# Side-chain requirements of a minibinder against a SIR2-like protein

A phenylalanine on a strand of the target offered a binder two things at once: an aromatic ring to rest against and a backbone available for hydrogen bonding. The target was a SIR2-like domain-containing protein from Mesorhizobium, and the binder was a miniprotein of 69 residues.

Target sequence: MRKLTELFLRKGKQKQEVENPGNIYIYKSKEEISTILITTFDVNPDHLEEIIVTTKRRLSGKNDRLIYLTNNPDFAMFRRHGVIFEYLPPLIEQRLHATDMPWQAYLRERWGLLLAKWRPRRVLAYGTTIDTFLEAAPATTVRKAPDTLKS

Starting binder: MSKVQQFGIELIEEVEKENPSVSKLKKIFEKYKEPIQLRIVIPNYEDPEKQKRELKYTVYIIGKNYLKE

Modelled complex:
Amino acid sequence: MRKLTELFLRKGKQKQEVENPGNIYIYKSKEEISTILITTFDVNPDHLEEIIVTTKRRLSGKNDRLIYLTNNPDFAMFRRHGVIFEYLPPLIEQRLHATDMPWQAYLRERWGLLLAKWRPRRVLAYGTTIDTFLEAAPATTVRKAPDTLKS
Amino acid sequence: MSKVQQFGIELIEEVEKENPSVSKLKKIFEKYKEPIQLRIVIPNYEDPEKQKRELKYTVYIIGKNYLKE
């Protein structure tokens, strides 16, 4: 009995019982483009462009995909450099809508979705860290008001 | 009007509908992915009110940002 066959059986058919055990592990172990996630929360705008240029130069040459994660609304900056980026709203936007939304829980969930999407091998932080950014988010919402309209 | 501004308009129009469609929002992001360079995960939530709030406070904000360019 081969190890792959045993592992196959131990995983079970995570999907369906159509034919064989689950193949999740095998699908996950293939060679892929490796991702480096670069966070730029609260980076001084004067330094942000330098960070982009420097990280592109130092990191791009090794089958590594660079993904930038920022709370800076200057999207044109990122586009001028031809980089792929993701955005999480800065604290000012969070505070404008704090009574309507559980911002910290929401942002933690989006962080999890982002990690699942890109599966970075490294996370490099410039400015504040993701943990600091998430901790600063409003942690509670106003409780749901009674529905006076009922309809 | 620039392509990124048109993207912003299409996002805002969809998010402001009574029942925004995640599928349509994803198509709008795909249509403009080259000029915008921004990528985003748009989850499907079972609770429609949660879905609306999160689309409004993330996707709408993104759309407004591209309109300002």

All structures and effects on binding described here were computed, and are at best plausible estimates rather than measurements.

That phenylalanine, F85, paired with a binder loop, which continued past target R110, L113 and K117. The binder's third helix spanned a surface from target E109 and Y106 to F75. Each trial made one substitution in the best binder so far, called the parent.

## 1. P to Q at position 43

Binder P43 lay in the loop against target L113. Glutamine probably impaired binding severely, and no reliable pose emerged. The loop may have needed proline's rigidity, its nonpolar contact, or both.

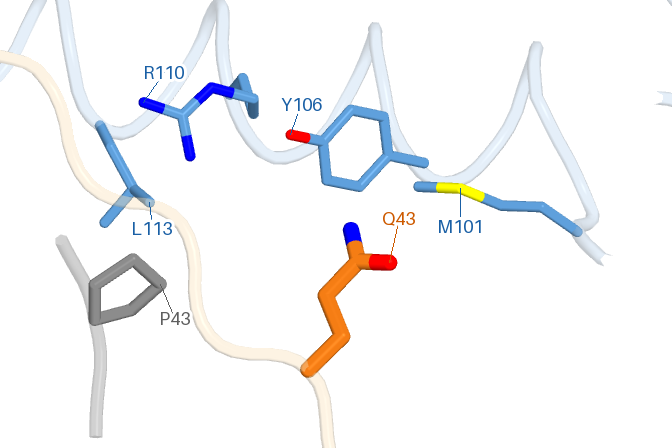
P (gray) to Q (orange) at position 43, overlaid on the parent's pose, with target M101, Y106, R110 and L113 in blue. Each close-up shows one of several predicted models, with close polar atoms joined by dashes; the text follows the consensus of the predictions, so the two can differ.

## 2. E to T at position 54

Threonine replaced binder E54, which rested on target Y106 from the third helix. The predicted verdict was a large loss. The variant could not be placed with confidence, perhaps because a short, branched side chain reached less far and suited the helix poorly.

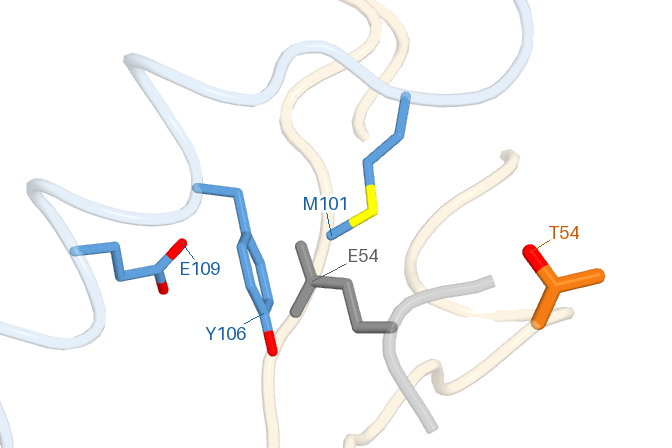
E to T at position 54, overlaid on the parent's pose, with target M101, Y106 and E109.

## 3. K to N at position 50

Binder K50, in the third helix, formed a salt bridge with target E109. Swapping in asparagine was predicted to leave a much weaker binder, with no dependable pose. Asparagine presumably lacked the charge and length to maintain the bridge.

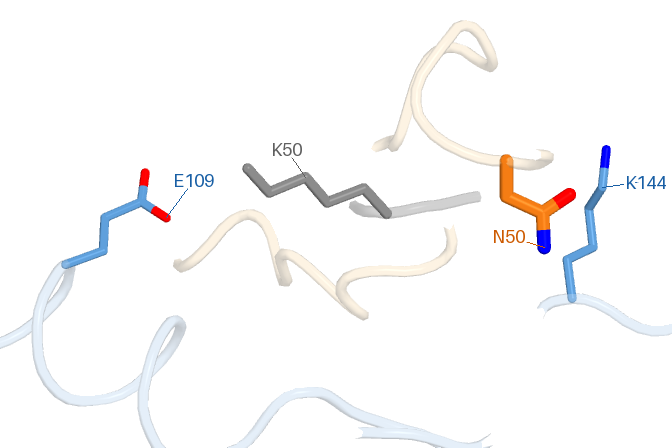
K to N at position 50, overlaid on the parent's pose, with target E109 and K144.

## 4. Y to R at position 45

Binder loop residue Y45 lay against target E109 and hydrogen-bonded to it. Arginine here greatly weakened modelled binding and left the pose uncertain. Although its charge complemented the glutamate, that apparently could not replace tyrosine's ring and hydroxyl.

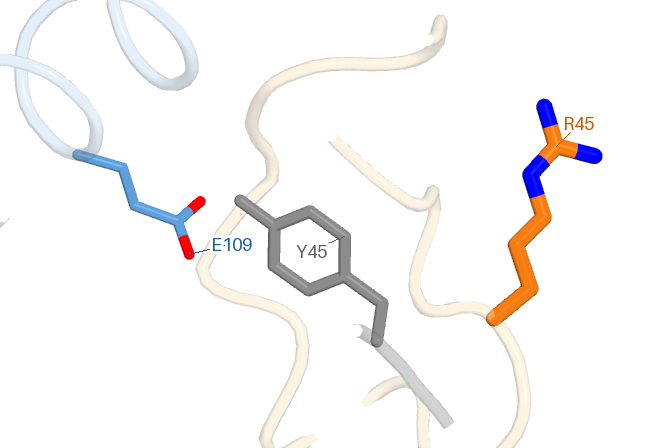
Y to R at position 45, overlaid on the parent's pose, with target E109.

## 5. R to M at position 53

Binder R53, in the third helix, only grazed target D100 and M101. Put simply, methionine was expected to make the binder stick far less tightly. No convincing pose remained. Attraction to the aspartate may have mattered, but such slight contacts did not explain so large a loss.

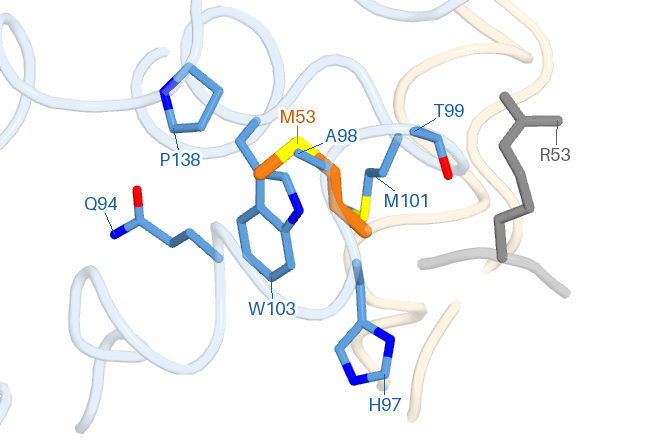
R to M at position 53, overlaid on the parent's pose, with target H97, T99, M101 and W103.

## 6. N to I at position 65

Binder N65 met target F75 near the end of the third helix. Isoleucine probably did great harm to binding, and the complex was not confidently modelled. An aromatic neighbour did not guarantee a welcome for a hydrophobic residue, possibly because the branched shape fitted badly.

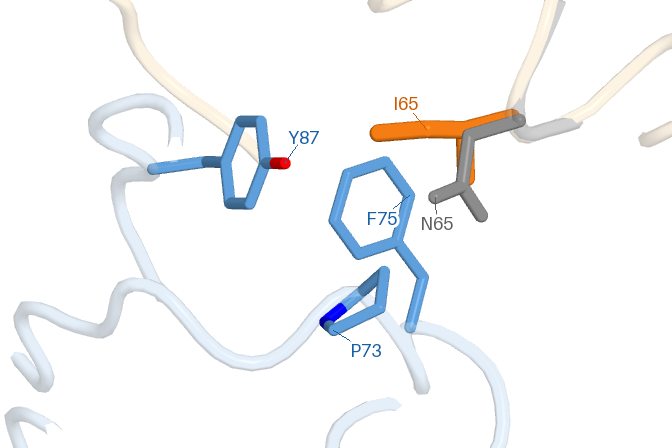
N to I at position 65, overlaid on the parent's pose, with target P73, F75 and Y87.

## 7. L to I at position 38

Isoleucine replaced binder L38, the loop side chain resting on target F85. The computed result was a heavy loss, without a trustworthy pose. Since the two residues are isomers, the position seemed to depend on shape as well as hydrophobicity.

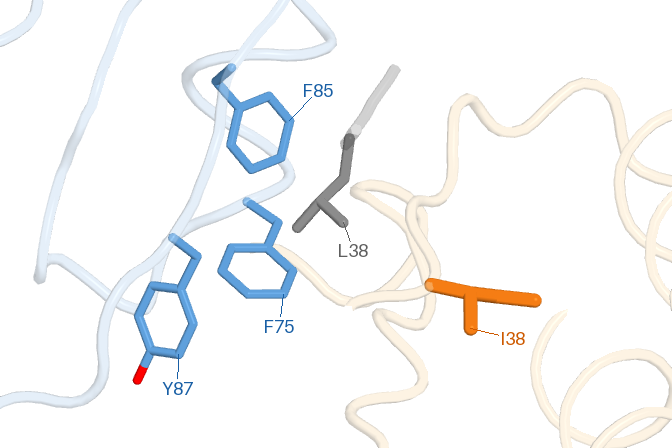
L to I at position 38, overlaid on the parent's pose, with target F75, F85 and Y87.

## 8. Y to E at position 66

Binder Y66, in the third helix, contacted target F75 and R79. Introducing glutamate gave a far weaker predicted binder whose placement was unresolved. Any attraction to the arginine apparently failed to repay the loss of aromatic packing.

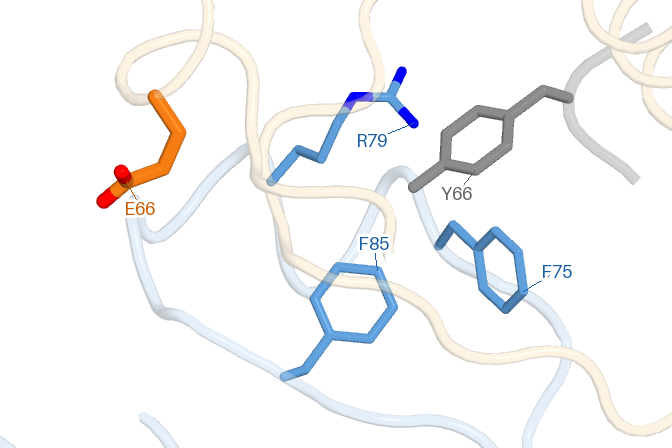
Y to E at position 66, overlaid on the parent's pose, with target F75, R79 and F85.

## 9. R to K at position 39

Binder loop residue R39 touched target I84, E86 and W118, and its backbone hydrogen-bonded to that of F85. Lysine weakened predicted binding, so the starting design remained the parent. The local contacts survived, but binder Q37 lost its packing against target F85, as did binder Y57 against target D100. These indirect losses may have accounted for the decline.

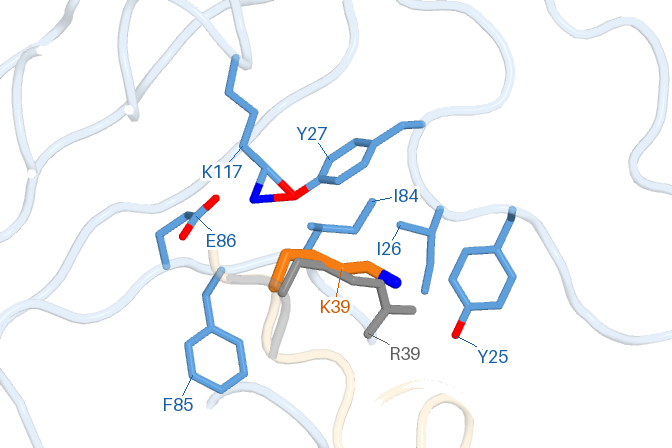
R to K at position 39, with the parent overlaid on the new pose, near target I84, F85, E86 and K117.

## 10. R to E at position 39

Glutamate reversed the charge of binder R39, beside target I84, E86 and W118. The binder was predicted to hold more tightly, and this variant became the parent.

Binder E39 kept those contacts and the backbone bond to target F85, and added a salt bridge to target K117. Elsewhere, binder I61 gained contact with target E93, binder Y57 lost its hydrogen bond and packing with target D100, and binder E69 lost its bond to the backbone of target A76. Pairing with the lysine plausibly outweighed these losses.

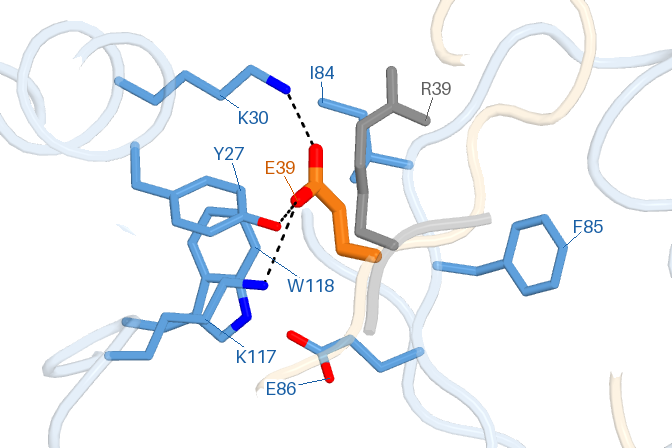
R to E at position 39, with target I84, F85, E86, K117 and W118.

## 11. E to N at position 30

Binder E30, in the second helix, had no consistent contact with the target. Asparagine probably made no appreciable difference to binding and was not retained. It formed no lasting contact either, as would be expected outside the interface.

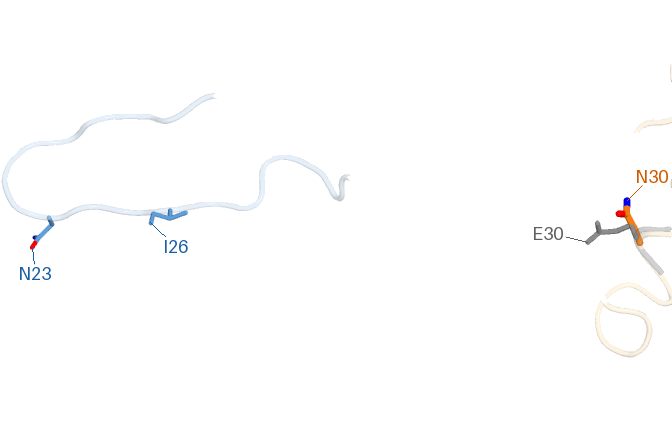
E to N at position 30, with target N23 and I26.

## 12. E to D at position 39

Aspartate shortened binder E39, which bridged to target K117 and touched I84, E86 and W118. The modelled verdict was a loss, and glutamate stayed. The salt bridge, the backbone bond to target F85 and the contact with W118 persisted, but packing against I84 and E86 disappeared. The position therefore seemed to reward reach as well as negative charge.

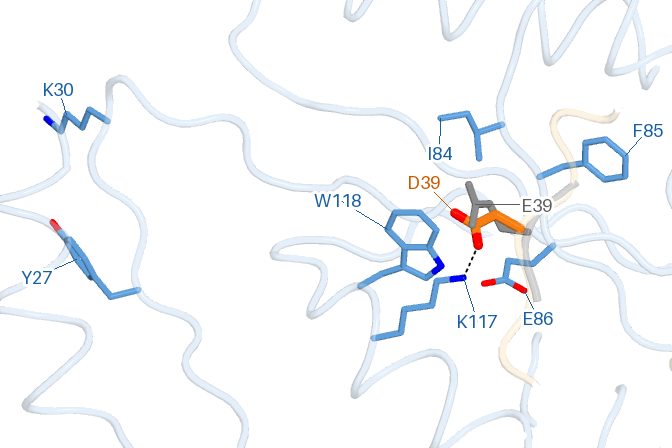
E to D at position 39, with target I84, F85, E86, K117 and W118.

## 13. I to M at position 40

In the parent, binder loop residue I40 only brushed target E86, R110 and K117. Swapping in methionine produced a stronger predicted binder, which became the parent. Binder M40 settled against target R110, probably helped by its longer, flexible side chain. The gain came even though binder E39 now lay near the like-charged target E86.

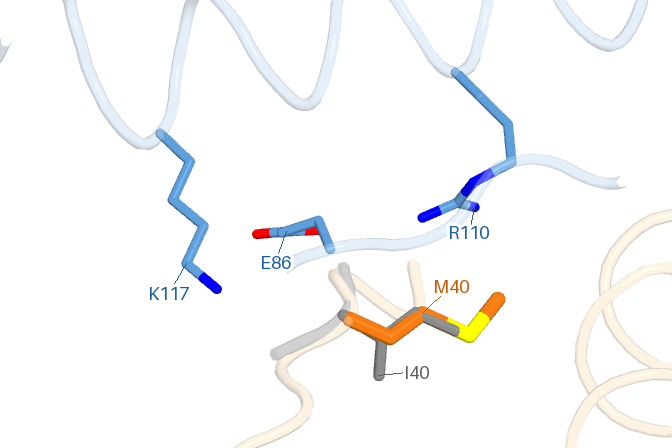
I to M at position 40, with target E86, R110 and K117.

## 14. I to P at position 62

Binder I62 leaned on target Y87 from within the third helix. Proline sharply weakened computed binding, and no reliable pose was found. Lacking a backbone amide hydrogen, it likely disrupted the helix as well as the packing.

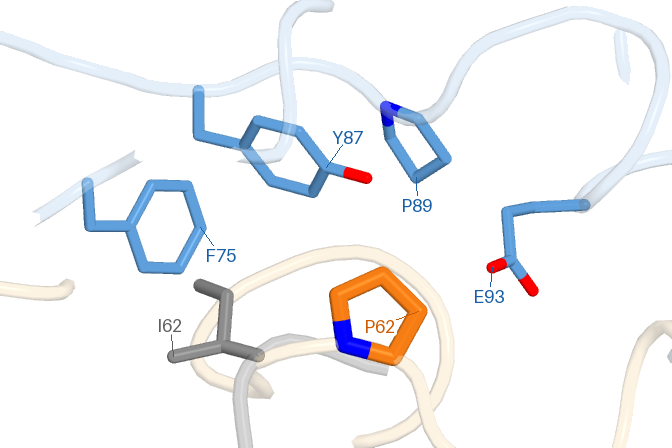
I to P at position 62, overlaid on the parent's pose, with target F75, Y87, P89 and E93.

## 15. L to E at position 38

Binder L38 still rested on target F85. With glutamate there, the binder was expected to stick much less tightly, and its placement became uncertain. A charge probably suited this aromatic surface poorly. Together with the isoleucine result, this suggested a need for both leucine's shape and its nonpolar character.

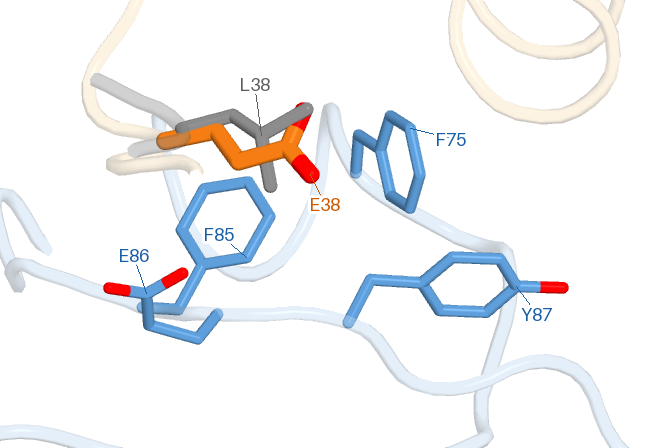
L to E at position 38, with target F75, F85, E86 and Y87.

## 16. E to W at position 69

The binder's terminal residue, E69, formed a salt bridge with target R79. Tryptophan probably impaired binding greatly. It lay against target A76 instead, and the pose shifted, with binder P35 and E54 gaining hydrogen bonds to target R79 and Y106, respectively, and binder R53 meeting target M101. These additions apparently could not offset the missing bridge.

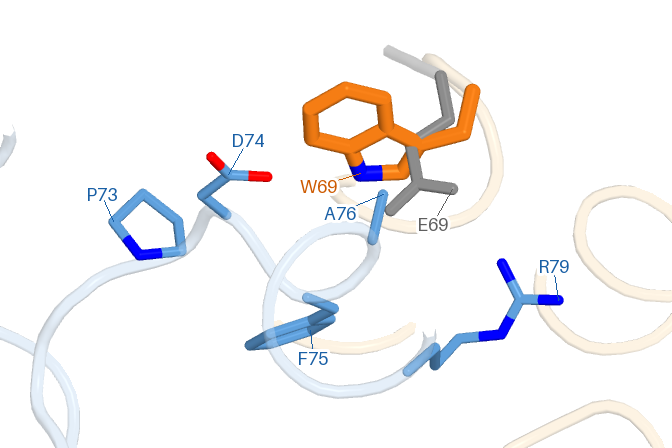
E to W at position 69, with target P73, F75, A76 and R79.

## 17. Y to W at position 66

Tryptophan replaced binder Y66, which in this parent contacted target F75. The prediction was a large loss, with no well-defined pose. Since glutamate had also fared badly, the site may have required a ring of about tyrosine's size.

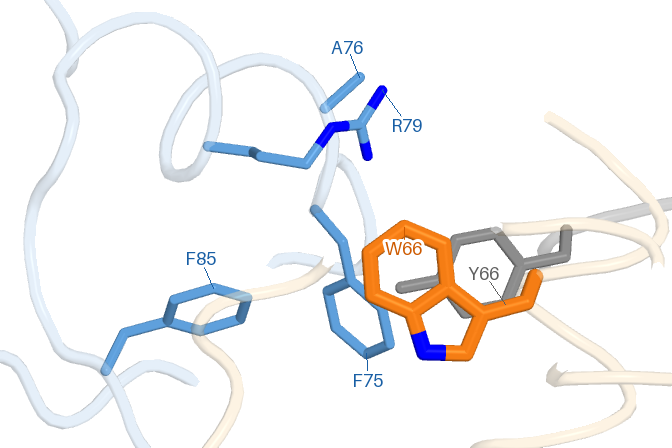
Y to W at position 66, with target F75, A76, R79 and F85.

## 18. E to Y at position 69

Binder E69, the salt-bridge partner of target R79, was exchanged for tyrosine. This left a much weaker binder in the prediction. Binder Y69 made only glancing contact with target P73. Both aromatic substitutions had removed the bridge, which suggested that it anchored the binder's end.

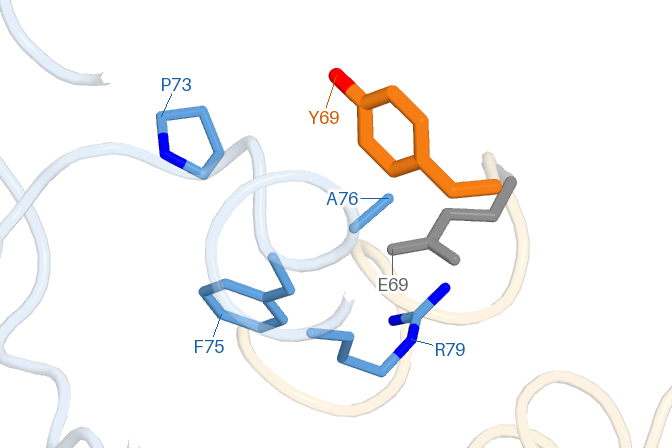
E to Y at position 69, with target P73, F75, A76 and R79.

## 19. P to E at position 35

Binder P35, in the second helix, made marginal contact with target R79. Glutamate strengthened predicted binding and was carried forward. Its own contact with the arginine remained marginal, but binder Q37 gained a hydrogen bond to the backbone of target V83. Removing proline may have let the adjoining loop settle more favorably.

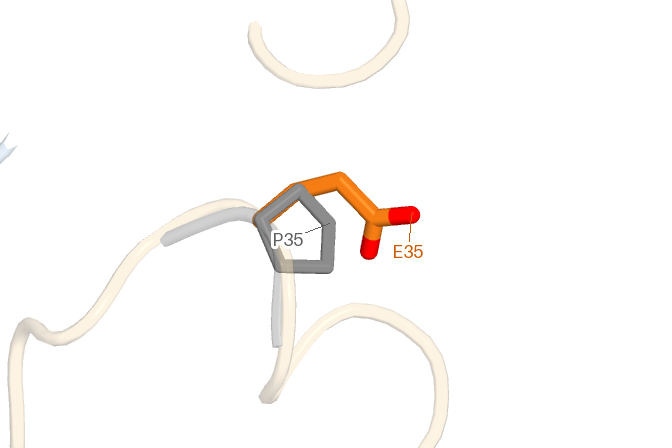
P to E at position 35, with no target residue close enough to be drawn.

## The best design and what the target favored

The best design combined P to E at position 35, R to E at position 39 and I to M at position 40. It ranked far above the start, and its interface was predicted with confidence.

Final binder: MSKVQQFGIELIEEVEKENPSVSKLKKIFEKYKEEIQLEMVIPNYEDPEKQKRELKYTVYIIGKNYLKE

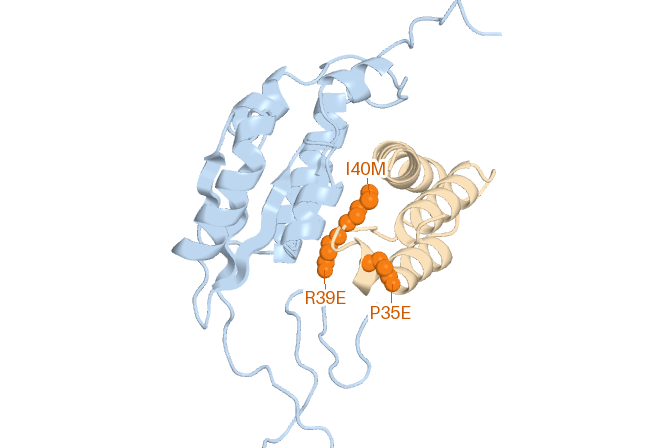
The final complex, with the target in pale blue, the binder in pale orange and the side chains that differ from the start as orange spheres.

The predictions favored an interface carried by the binder's loop and third helix. In the loop, binder Q37 and E39 paired with the backbone of target F85. The preferred side chains were leucine at position 38 against that ring, a long acidic residue at 39 to reach target K117 while preserving packing, flexible methionine at 40 against target R110, and proline at 43 against target L113. Glutamate was preferred to proline at position 35, apparently for an indirect reason.

Along the helix, the predictions favored keeping binder E54 against target Y106 and R110, R53 beside target M101, and I62, N65 and Y66 around target F75. Beyond it, an acidic residue at position 69 suited target R79. Binder Y45 and K50 were also best left alone when tested, although their contacts with target E109 did not persist in the final model. Binder V41, Y57, T58, Y60 and I61 made further contacts but were never varied.

The changes to avoid, on these predictions, were proline within the third helix, altered branching or a charge at position 38, a basic or shortened residue at 39, the branched residues tried at 54 and 65, an acid or a larger ring at 66, and an aromatic residue in place of the terminal glutamate.